# Fitting a helical minibinder to a beta-barrel surface

How can a helix cover a patch of small, mostly nonpolar side chains while also satisfying the arginines, histidine and exposed backbone around it? That is the problem posed by this site on an aminomethyltransferase beta-barrel domain-containing protein from Micrococcales. Every structure and outcome here is computed, and none comes from a binding measurement.

Target sequence: MGTDTKTNTVTIGTAELLGVNVIVGDHARWCGPAPEGEVDVLAQVRAHGEQYRAKAWAQGEDLHVHLSESIRGVAPGQSVVLYDDTRVIGSATISSTDRIKRKRPCPQGRRPFRTSR

Starting binder, 65 residues: SYMVNMWRVDIRKLKNMTVNEQLVMLPVIEHEIKRYLKRHDDPDAKRVLRTVRRLRRMAQRIKNQ

Co-folded model of the target and the binder:
Amino acid sequence: MGTDTKTNTVTIGTAELLGVNVIVGDHARWCGPAPEGEVDVLAQVRAHGEQYRAKAWAQGEDLHVHLSESIRGVAPGQSVVLYDDTRVIGSATISSTDRIKRKRPCPQGRRPFRTSR
Amino acid sequence: SYMVNMWRVDIRKLKNMTVNEQLVMLPVIEHEIKRYLKRHDDPDAKRVLRTVRRLRRMAQRIKNQ
């Protein structure tokens, strides 16, 4: 649609509107010892939301969650829950979110054969 | 209400969890009910919140044995 006289309000965008792929939570709780490194998990925002693939790690009382895709409707003050398959392994209260670029469409810019001698 | 029924379902599912798992999930459920109650005056949800708080204290005591 080509009319742009209407809606600067659309351009304000929040993490809820633009989608996020990074979540930091506080007050992390773990079913056992906190993991000592990065773990592959399913992450669920809100107790009743969909589950998304992510990598997560503990940092003190904080939880870092890097989602494999951007999701909308995520805001500080909500909960995030982590699962290993169907078993809950941790949770936290969301304190911040971000959207970052993590993947390139194709890693190759290389030519089939280079002669750059 | 629908929201109250969702939390009652969550509480029933907790019975199949270990105490360690309950201590991860009960704070989440408590937090979500508190967020709902900021926007709604719902006596049934207040009763569910009291139940969740009691279950959380029970789970913590079992963990600390």

The binder's second helix lies across the target's strands and neighboring loops, placing binder V24, M25 and V28 against a surface that includes target C31, S79, V81, V88 and G90. From the first helix, binder M6 and D10 reach target H48. Each candidate makes replacements in the working design, meaning the best binder so far.

## N20F+V28Y

On the second helix, binder N20 rests against target C31, and binder V28 against target S79 and V81. What happens when both become aromatic?

Result: Predicted affinity falls sharply, and no reliable bound arrangement emerges. The rings may be too bulky to let the helix settle, though either could be responsible. The starting binder remains the working design.

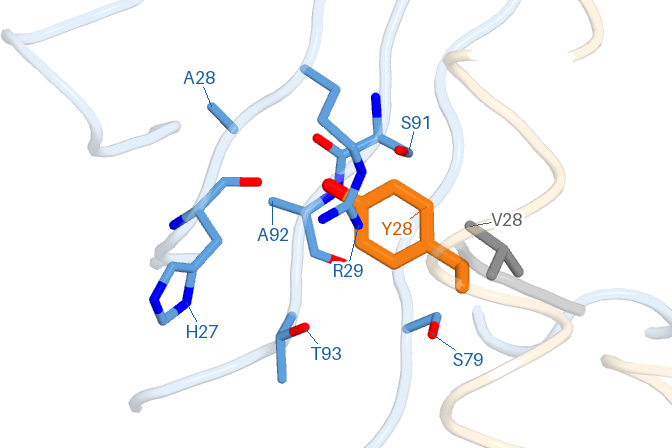
V28Y is overlaid on the earlier pose near target R29, S79 and S91, with the old side chain gray, the new one orange and target residues blue. In every panel, a dashed line is a polar contact in that particular model; the text goes by what most predictions agree on, which may be fewer bonds.

## E32K+R35K

Farther along that helix, binder E32 grazes target R46, A47 and S79, while binder R35 meets target G77. How does lysine fare at both positions?

Result: The pair is predicted to be strongly deleterious and is dropped. The binder's placement becomes uncertain. Lysine might be repelled by target R46, or lack the flat end group that arginine can lay against backbone.

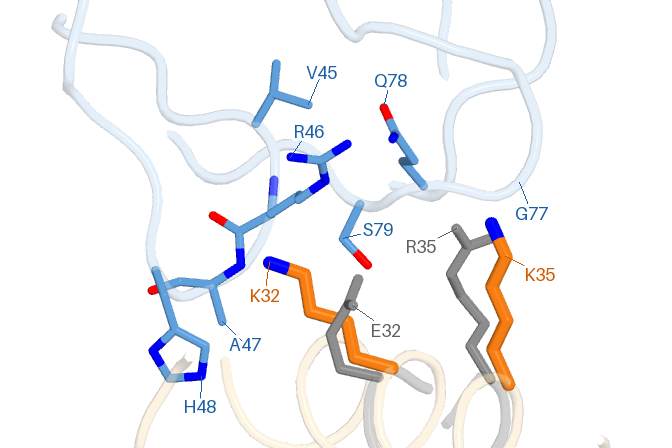
E32K+R35K is overlaid on the earlier pose beside target R46, A47 and G77.

## P27V+H31R

Binder P27 leans on target R29, and binder H31 hydrogen-bonds to the backbone of target G77. What do valine and arginine do in their places?

Result: A large loss of affinity is predicted, so neither stays. No dependable pose is found. Arginine may be too long to reproduce histidine's backbone bond.

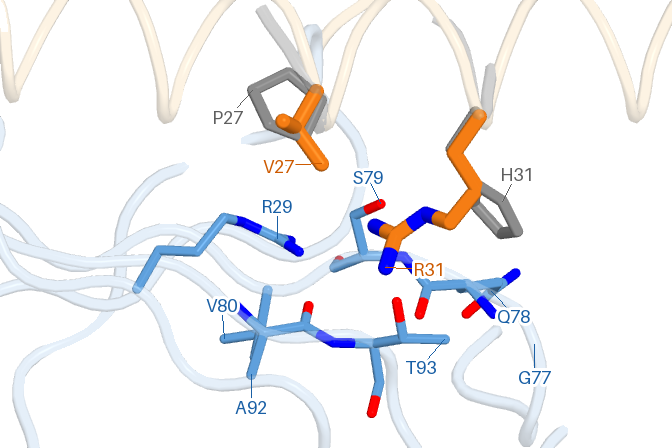
P27V+H31R appears on the earlier pose with target R29, G77 and Q78.

## V28I+E32V

Binder V28 sits on target S79 and V81, while binder E32 skims target R46, A47 and S79. What follows from making both more hydrophobic?

Result: Predicted affinity drops steeply, and the working design stands. With no trustworthy pose, the cause is unclear; isoleucine's extra carbon might crowd the strands, or valine might not reach the loop.

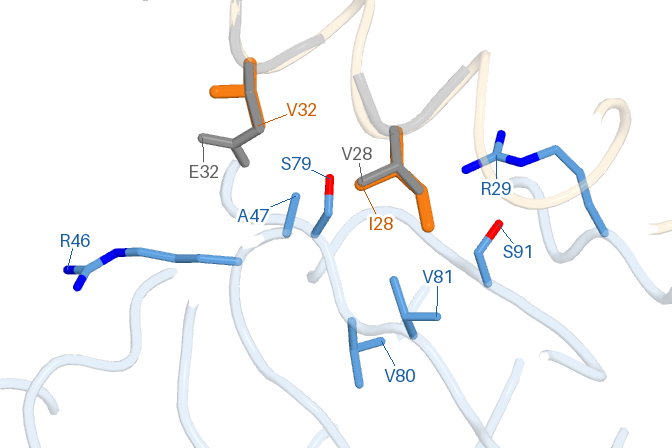
V28I+E32V is superimposed on the earlier pose near target R46, S79 and V81.

## V24A+V28M

Binder V24 touches target R29, W30, C31, G90 and S91, with a backbone hydrogen bond to the last. What if it shrinks while binder V28, over target S79 and V81, lengthens?

Result: This candidate is predicted to be highly deleterious and is set aside. Its binding mode is unresolved. Alanine plausibly leaves a gap that methionine, one turn away, cannot fill.

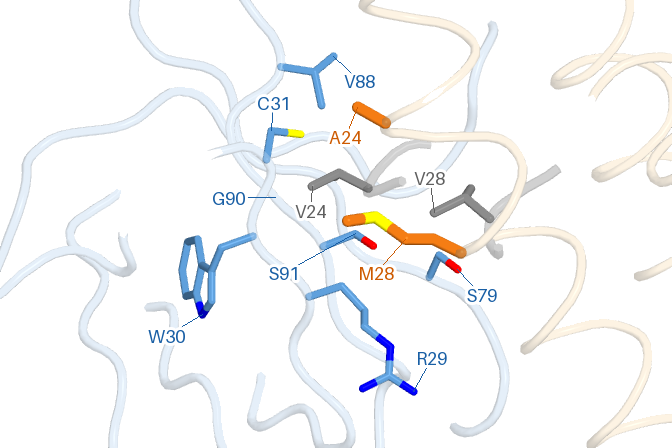
V24A+V28M is shown with target C31, S79, G90 and S91.

## V24Q+P27E

Binder V24 nestles between target C31, G90 and their neighbors, and binder P27 contacts target R29. How are two polar replacements received?

Result: Computed affinity falls a long way, and both are discarded. The complex cannot be modelled confidently. Glutamate could suit the nearby arginine, so burying glutamine's amide is the likelier problem, although that replacement is not tested alone.

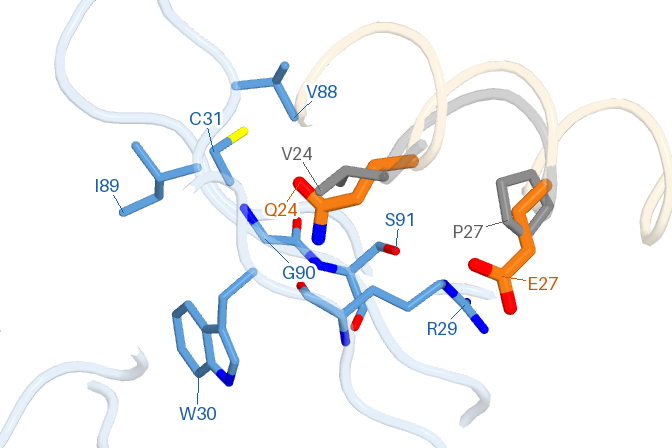
V24Q+P27E is laid onto the earlier pose near target R29, C31 and G90.

## M6I+E32K

On the first helix, binder M6 lies against target H48, while binder E32 lightly contacts target R46, A47 and S79. What comes of branching one side chain and reversing the other's charge?

Result: Predicted binding is much weaker, leaving the working design unchanged. No clear pose emerges. Both candidates containing E32K fare badly, which casts suspicion on lysine without isolating it.

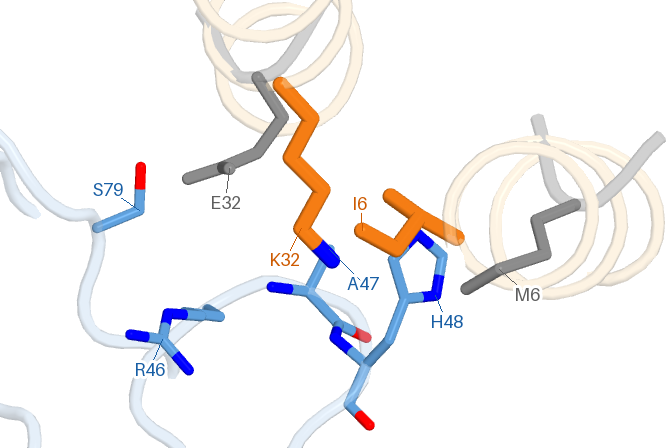
M6I+E32K is drawn on the earlier pose beside target R46, A47 and H48.

## D10S+V24D

Binder D10 hydrogen-bonds to target H48, and binder V24 covers the patch around target C31 and G90. What if the first loses its carboxylate and the second gains one?

Result: The combination is predicted to be severely deleterious and is not kept. Its placement is unreliable. Stripping water from aspartate at position 24 is probably costly, and serine may fall short of the histidine.

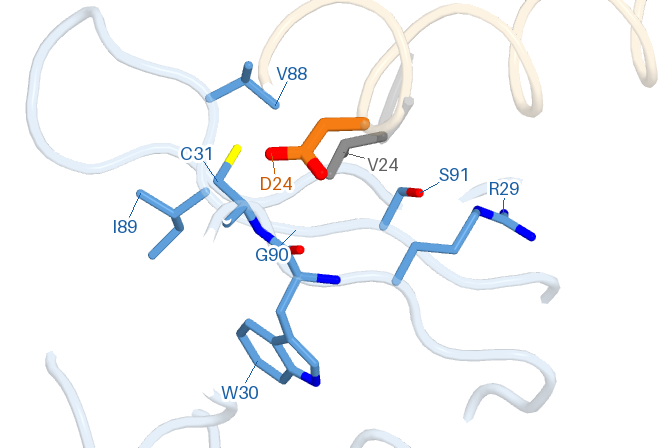
V24D is overlaid on the earlier pose among target R29, C31 and G90.

## E21R+P27Y

Binder E21 forms a salt bridge with target R87 and touches target C31 and V88; binder P27 meets target R29. How do arginine and tyrosine compare?

Result: Predicted affinity plunges, and neither is carried forward. There is no convincing pose, but exchanging an attractive charge pair for two arginines is a likely contributor.

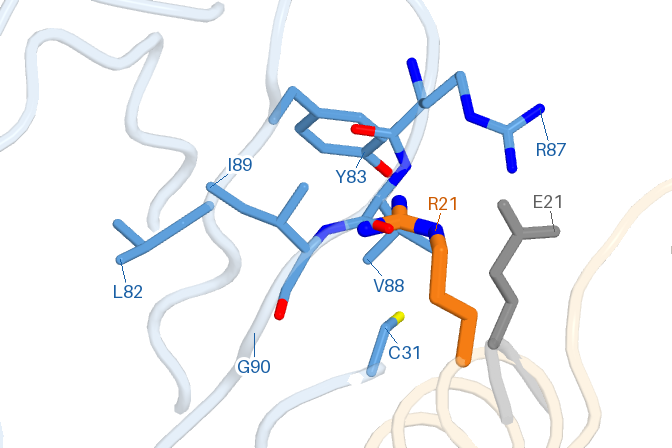
E21R appears on the earlier pose near target C31, R87 and V88.

## N20I+V24L

Binder N20 and V24 both touch target C31, with the valine also reaching target R29, W30, G90 and S91. What is the effect of isoleucine and leucine here?

Result: The pair is rejected, with a large fall in predicted affinity. Its bound geometry is uncertain. Hydrophobicity alone seems insufficient: leucine may be too large, or asparagine's polar group may be missed.

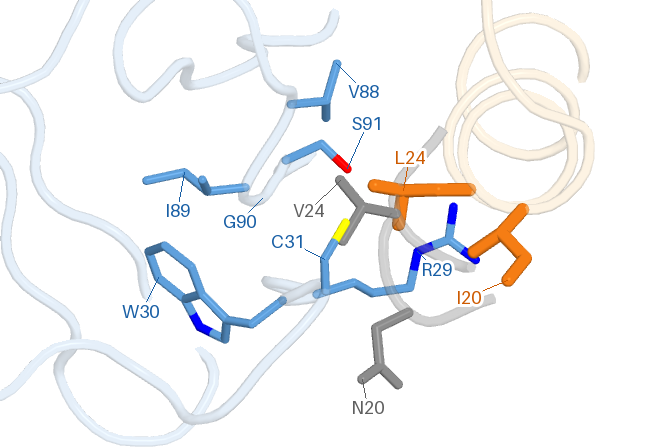
N20I+V24L is shown beside target W30, C31 and G90.

## P27R+R35K

Binder P27 rests on target R29, and binder R35 on target G77. What happens with arginine at the first position and lysine at the second?

Result: These replacements are predicted to be strongly deleterious, so the starting binder stays. No pose is well supported. Repulsion from target R29 is plausible, as is a cost from losing binder R35.

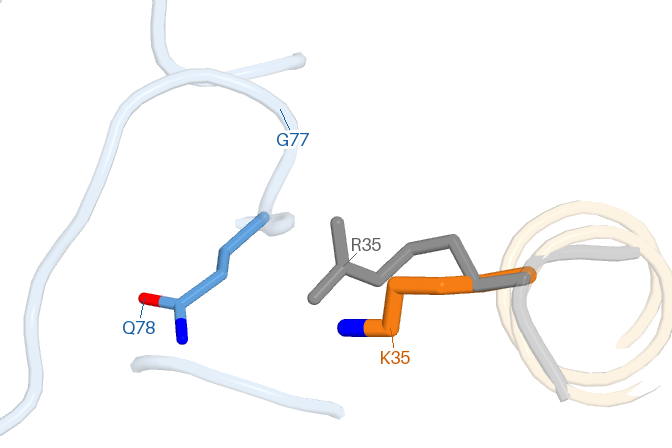
R35K is superimposed on the earlier pose beside target G77 and Q78.

## M6A+E32R

Binder M6 contacts target H48, while binder E32 only brushes target R46, A47 and S79. What does trimming the methionine do alongside a change to arginine?

Result: Predicted affinity rises, and this becomes the working design. Binder R32 hydrogen-bonds to the backbone of target V45 and lies against target A47. Binder A6 scarcely reaches target H48, and binder M17 loses contact with target V88. Arginine's hold on the backbone may outweigh those losses, though the two replacements are not separated.

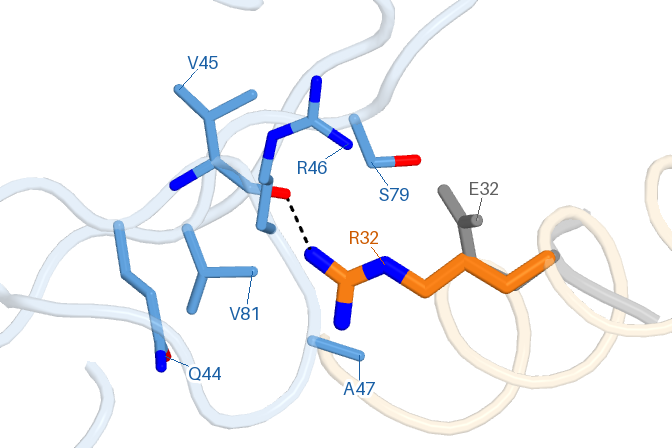
E32R is shown with target V45, R46 and A47.

## E21Y+V24Y

Binder E21 pairs with target R87, and binder V24 sits close against target C31, G90 and S91. How does the site respond to two tyrosines?

Result: Modelled affinity falls far below that of the working design, which is retained. The candidate has no dependable placement. It gives up the salt bridge's negative charge and probably overfills the space around position 24.

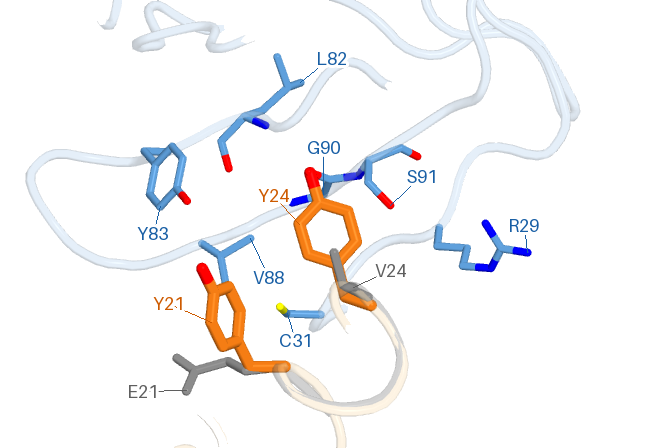
E21Y+V24Y is laid onto the earlier pose near target C31, Y83, V88 and G90.

## N20Y+E21L

Binder N20 now hydrogen-bonds to the backbone of target C31, while binder E21 touches target C31 and V88 and bridges to target R87. What if both become more hydrophobic?

Result: The change is predicted to be highly deleterious and is dropped. No reliable complex emerges. Leucine cannot form the salt bridge, and tyrosine is unlikely to reproduce asparagine's short reach to the backbone.

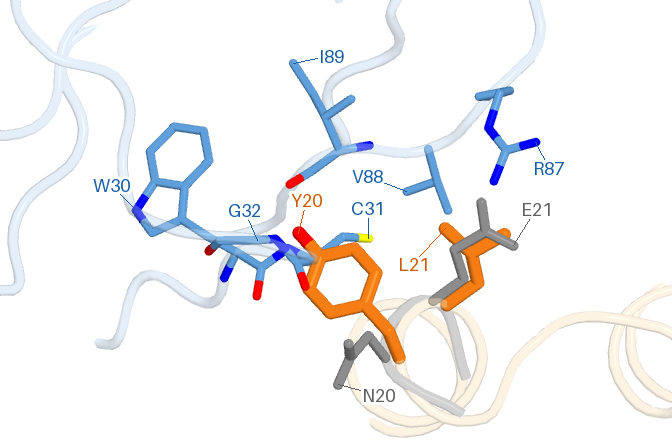
N20Y+E21L is drawn on the earlier pose with target C31, R87 and V88.

## A6M+P27D

Binder A6 makes only glancing contact with target H48, and binder P27 leans on target R29. What follows from restoring methionine and introducing aspartate?

Result: The pair is predicted to be beneficial and joins R32 in the working design. Binder D27 forms a salt bridge with target R29. Binder M6 touches target H48 and gains a backbone hydrogen bond with it, and binder V9 also reaches that histidine. Binder V24 loses its contacts with target W30 and S91. The charge pair, the better-covered histidine or both could explain the gain.

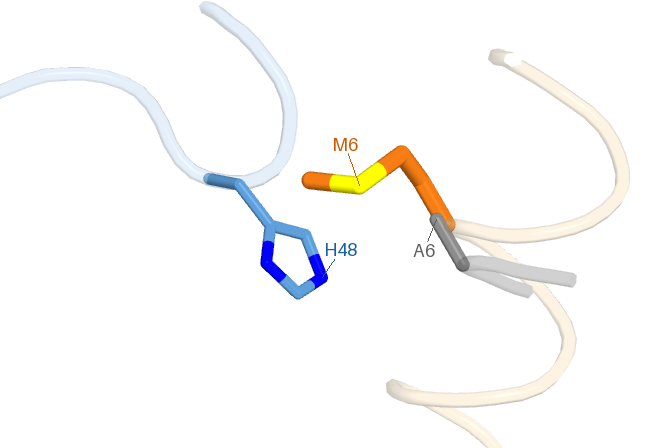
A6M is shown beside target H48.

## D10H+E21R

Binder D10 touches and hydrogen-bonds to target H48; binder E21 contacts target C31 and pairs with target R87. What happens when both acids are replaced?

Result: Predicted affinity declines steeply, so the acids stay. The pose is uncertain. As with the earlier E21R candidate, repulsion from target R87 is a reasonable suspect.

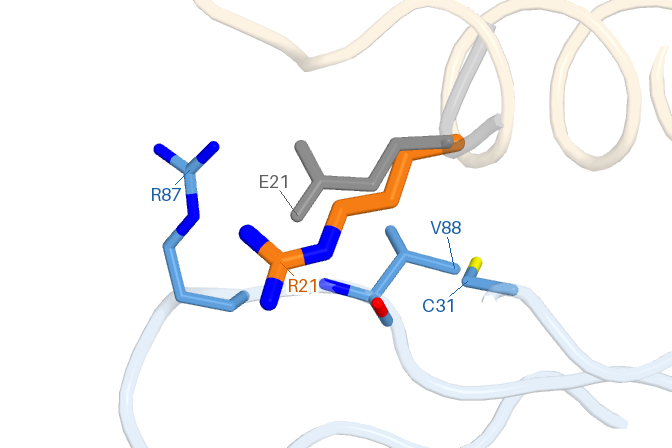
E21R is overlaid on the earlier pose beside target C31, R87 and V88.

## R32E+P43E

Binder R32 bonds to the backbone of target V45 and touches target A47. Binder P43, on the third helix, has no lasting target contact. How does glutamate fare at both?

Result: Predicted affinity rises, and both are carried forward. Binder E32 now lies against target R46 and A47, hydrogen-bonding to the latter's backbone, while binder E43 has no steady partner. Binder D10 and M25 gain contact with target A47, and binder E21 bonds to the backbone of target V88. Target H48 loses its backbone bond with binder M6 and its contact with binder V9, and binder V24 leaves target R29.

The binder may have settled differently, but the contacts do not explain why glutamate engages more closely than it does in the starting binder.

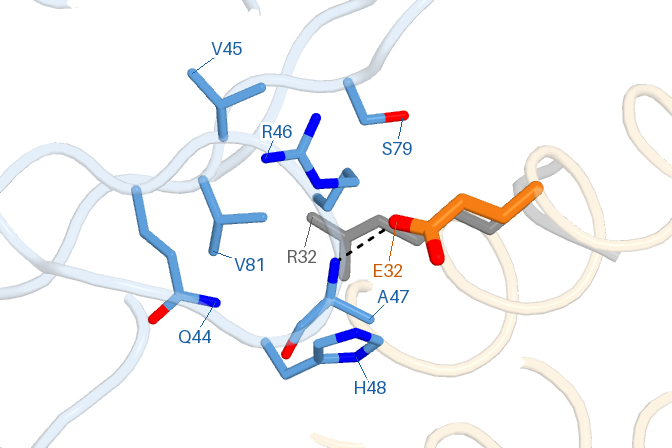
R32E is shown with target V45, R46, A47 and S79.

## V24K+D27A

Binder V24 now rests on target C31, V88 and G90, and binder D27 pairs with target R29. What do lysine and alanine bring?

Result: A strongly deleterious effect is predicted, and the working design stands. No credible pose is obtained. Alanine cannot keep the salt bridge, and lysine probably forces a charge into a tight nonpolar patch.

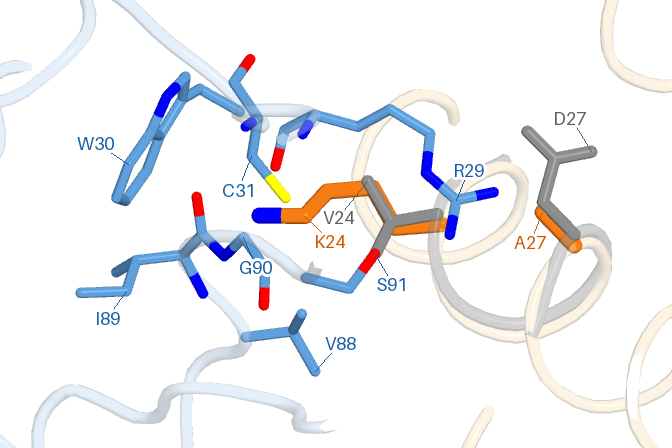
V24K+D27A appears on the earlier pose near target R29, C31, V88 and G90.

## D10K+N20W

Binder D10 touches target A47 and hydrogen-bonds to target H48, while binder N20 bonds to the backbone of target C31. What if they become lysine and tryptophan?

Result: Predicted affinity falls greatly, and neither is kept. Binder K10 retains only target A47, and binder W20 just grazes target C31. The salt bridge to target R87, the contact with target G90 and binder R35's bond to target G77 also vanish. Losing two polar anchors may loosen the wider interface.

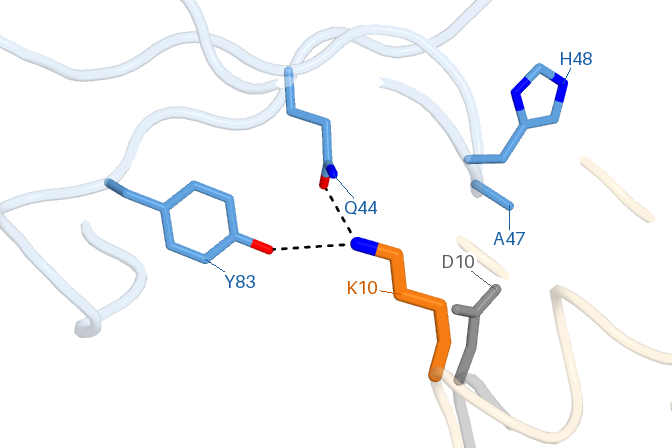
D10K is shown with target Q44, A47, H48 and Y83.

## What does this target want from a binder?

The best design comes from the R32E+P43E candidate, with a confidently modelled interface and predicted binding far better than the start. Because positions 6 and 32 return to their original residues, its net change is P27D+P43E.

Final sequence: SYMVNMWRVDIRKLKNMTVNEQLVMLDVIEHEIKRYLKRHDDEDAKRVLRTVRRLRRMAQRIKNQ

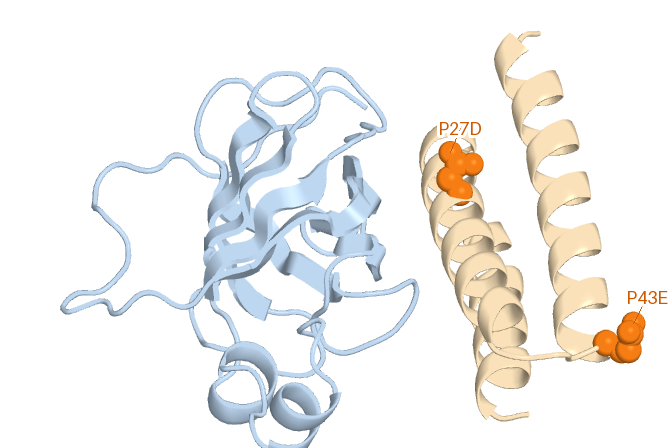
The final complex shows the target in pale blue and the binder in pale orange, with the P27D+P43E side chains as orange spheres.

The predictions favor a compact nonpolar center on the second helix: binder V24 against target C31, V88 and G90, and binder M25 and V28 over target A47 and V81. Every candidate altering either valine fares far worse, although each also carries a second replacement.

Around that center, they favor acids facing arginines, with binder E21 at target R87 and binder D27 at target R29. They also favor polar side chains that reach exposed backbone: binder N20 to target C31, binder H31 and R35 to target G77, and binder E32 to target A47. Binder M6 and D10 cover target H48. Positions 6 and 32 show some latitude, since alanine and arginine are accepted there together.

The predictions disfavor resizing or adding polarity to the central valines, putting large hydrophobic groups at binder position 20, using lysine at 32 or 35, and giving up the acids at 10, 21 and 27.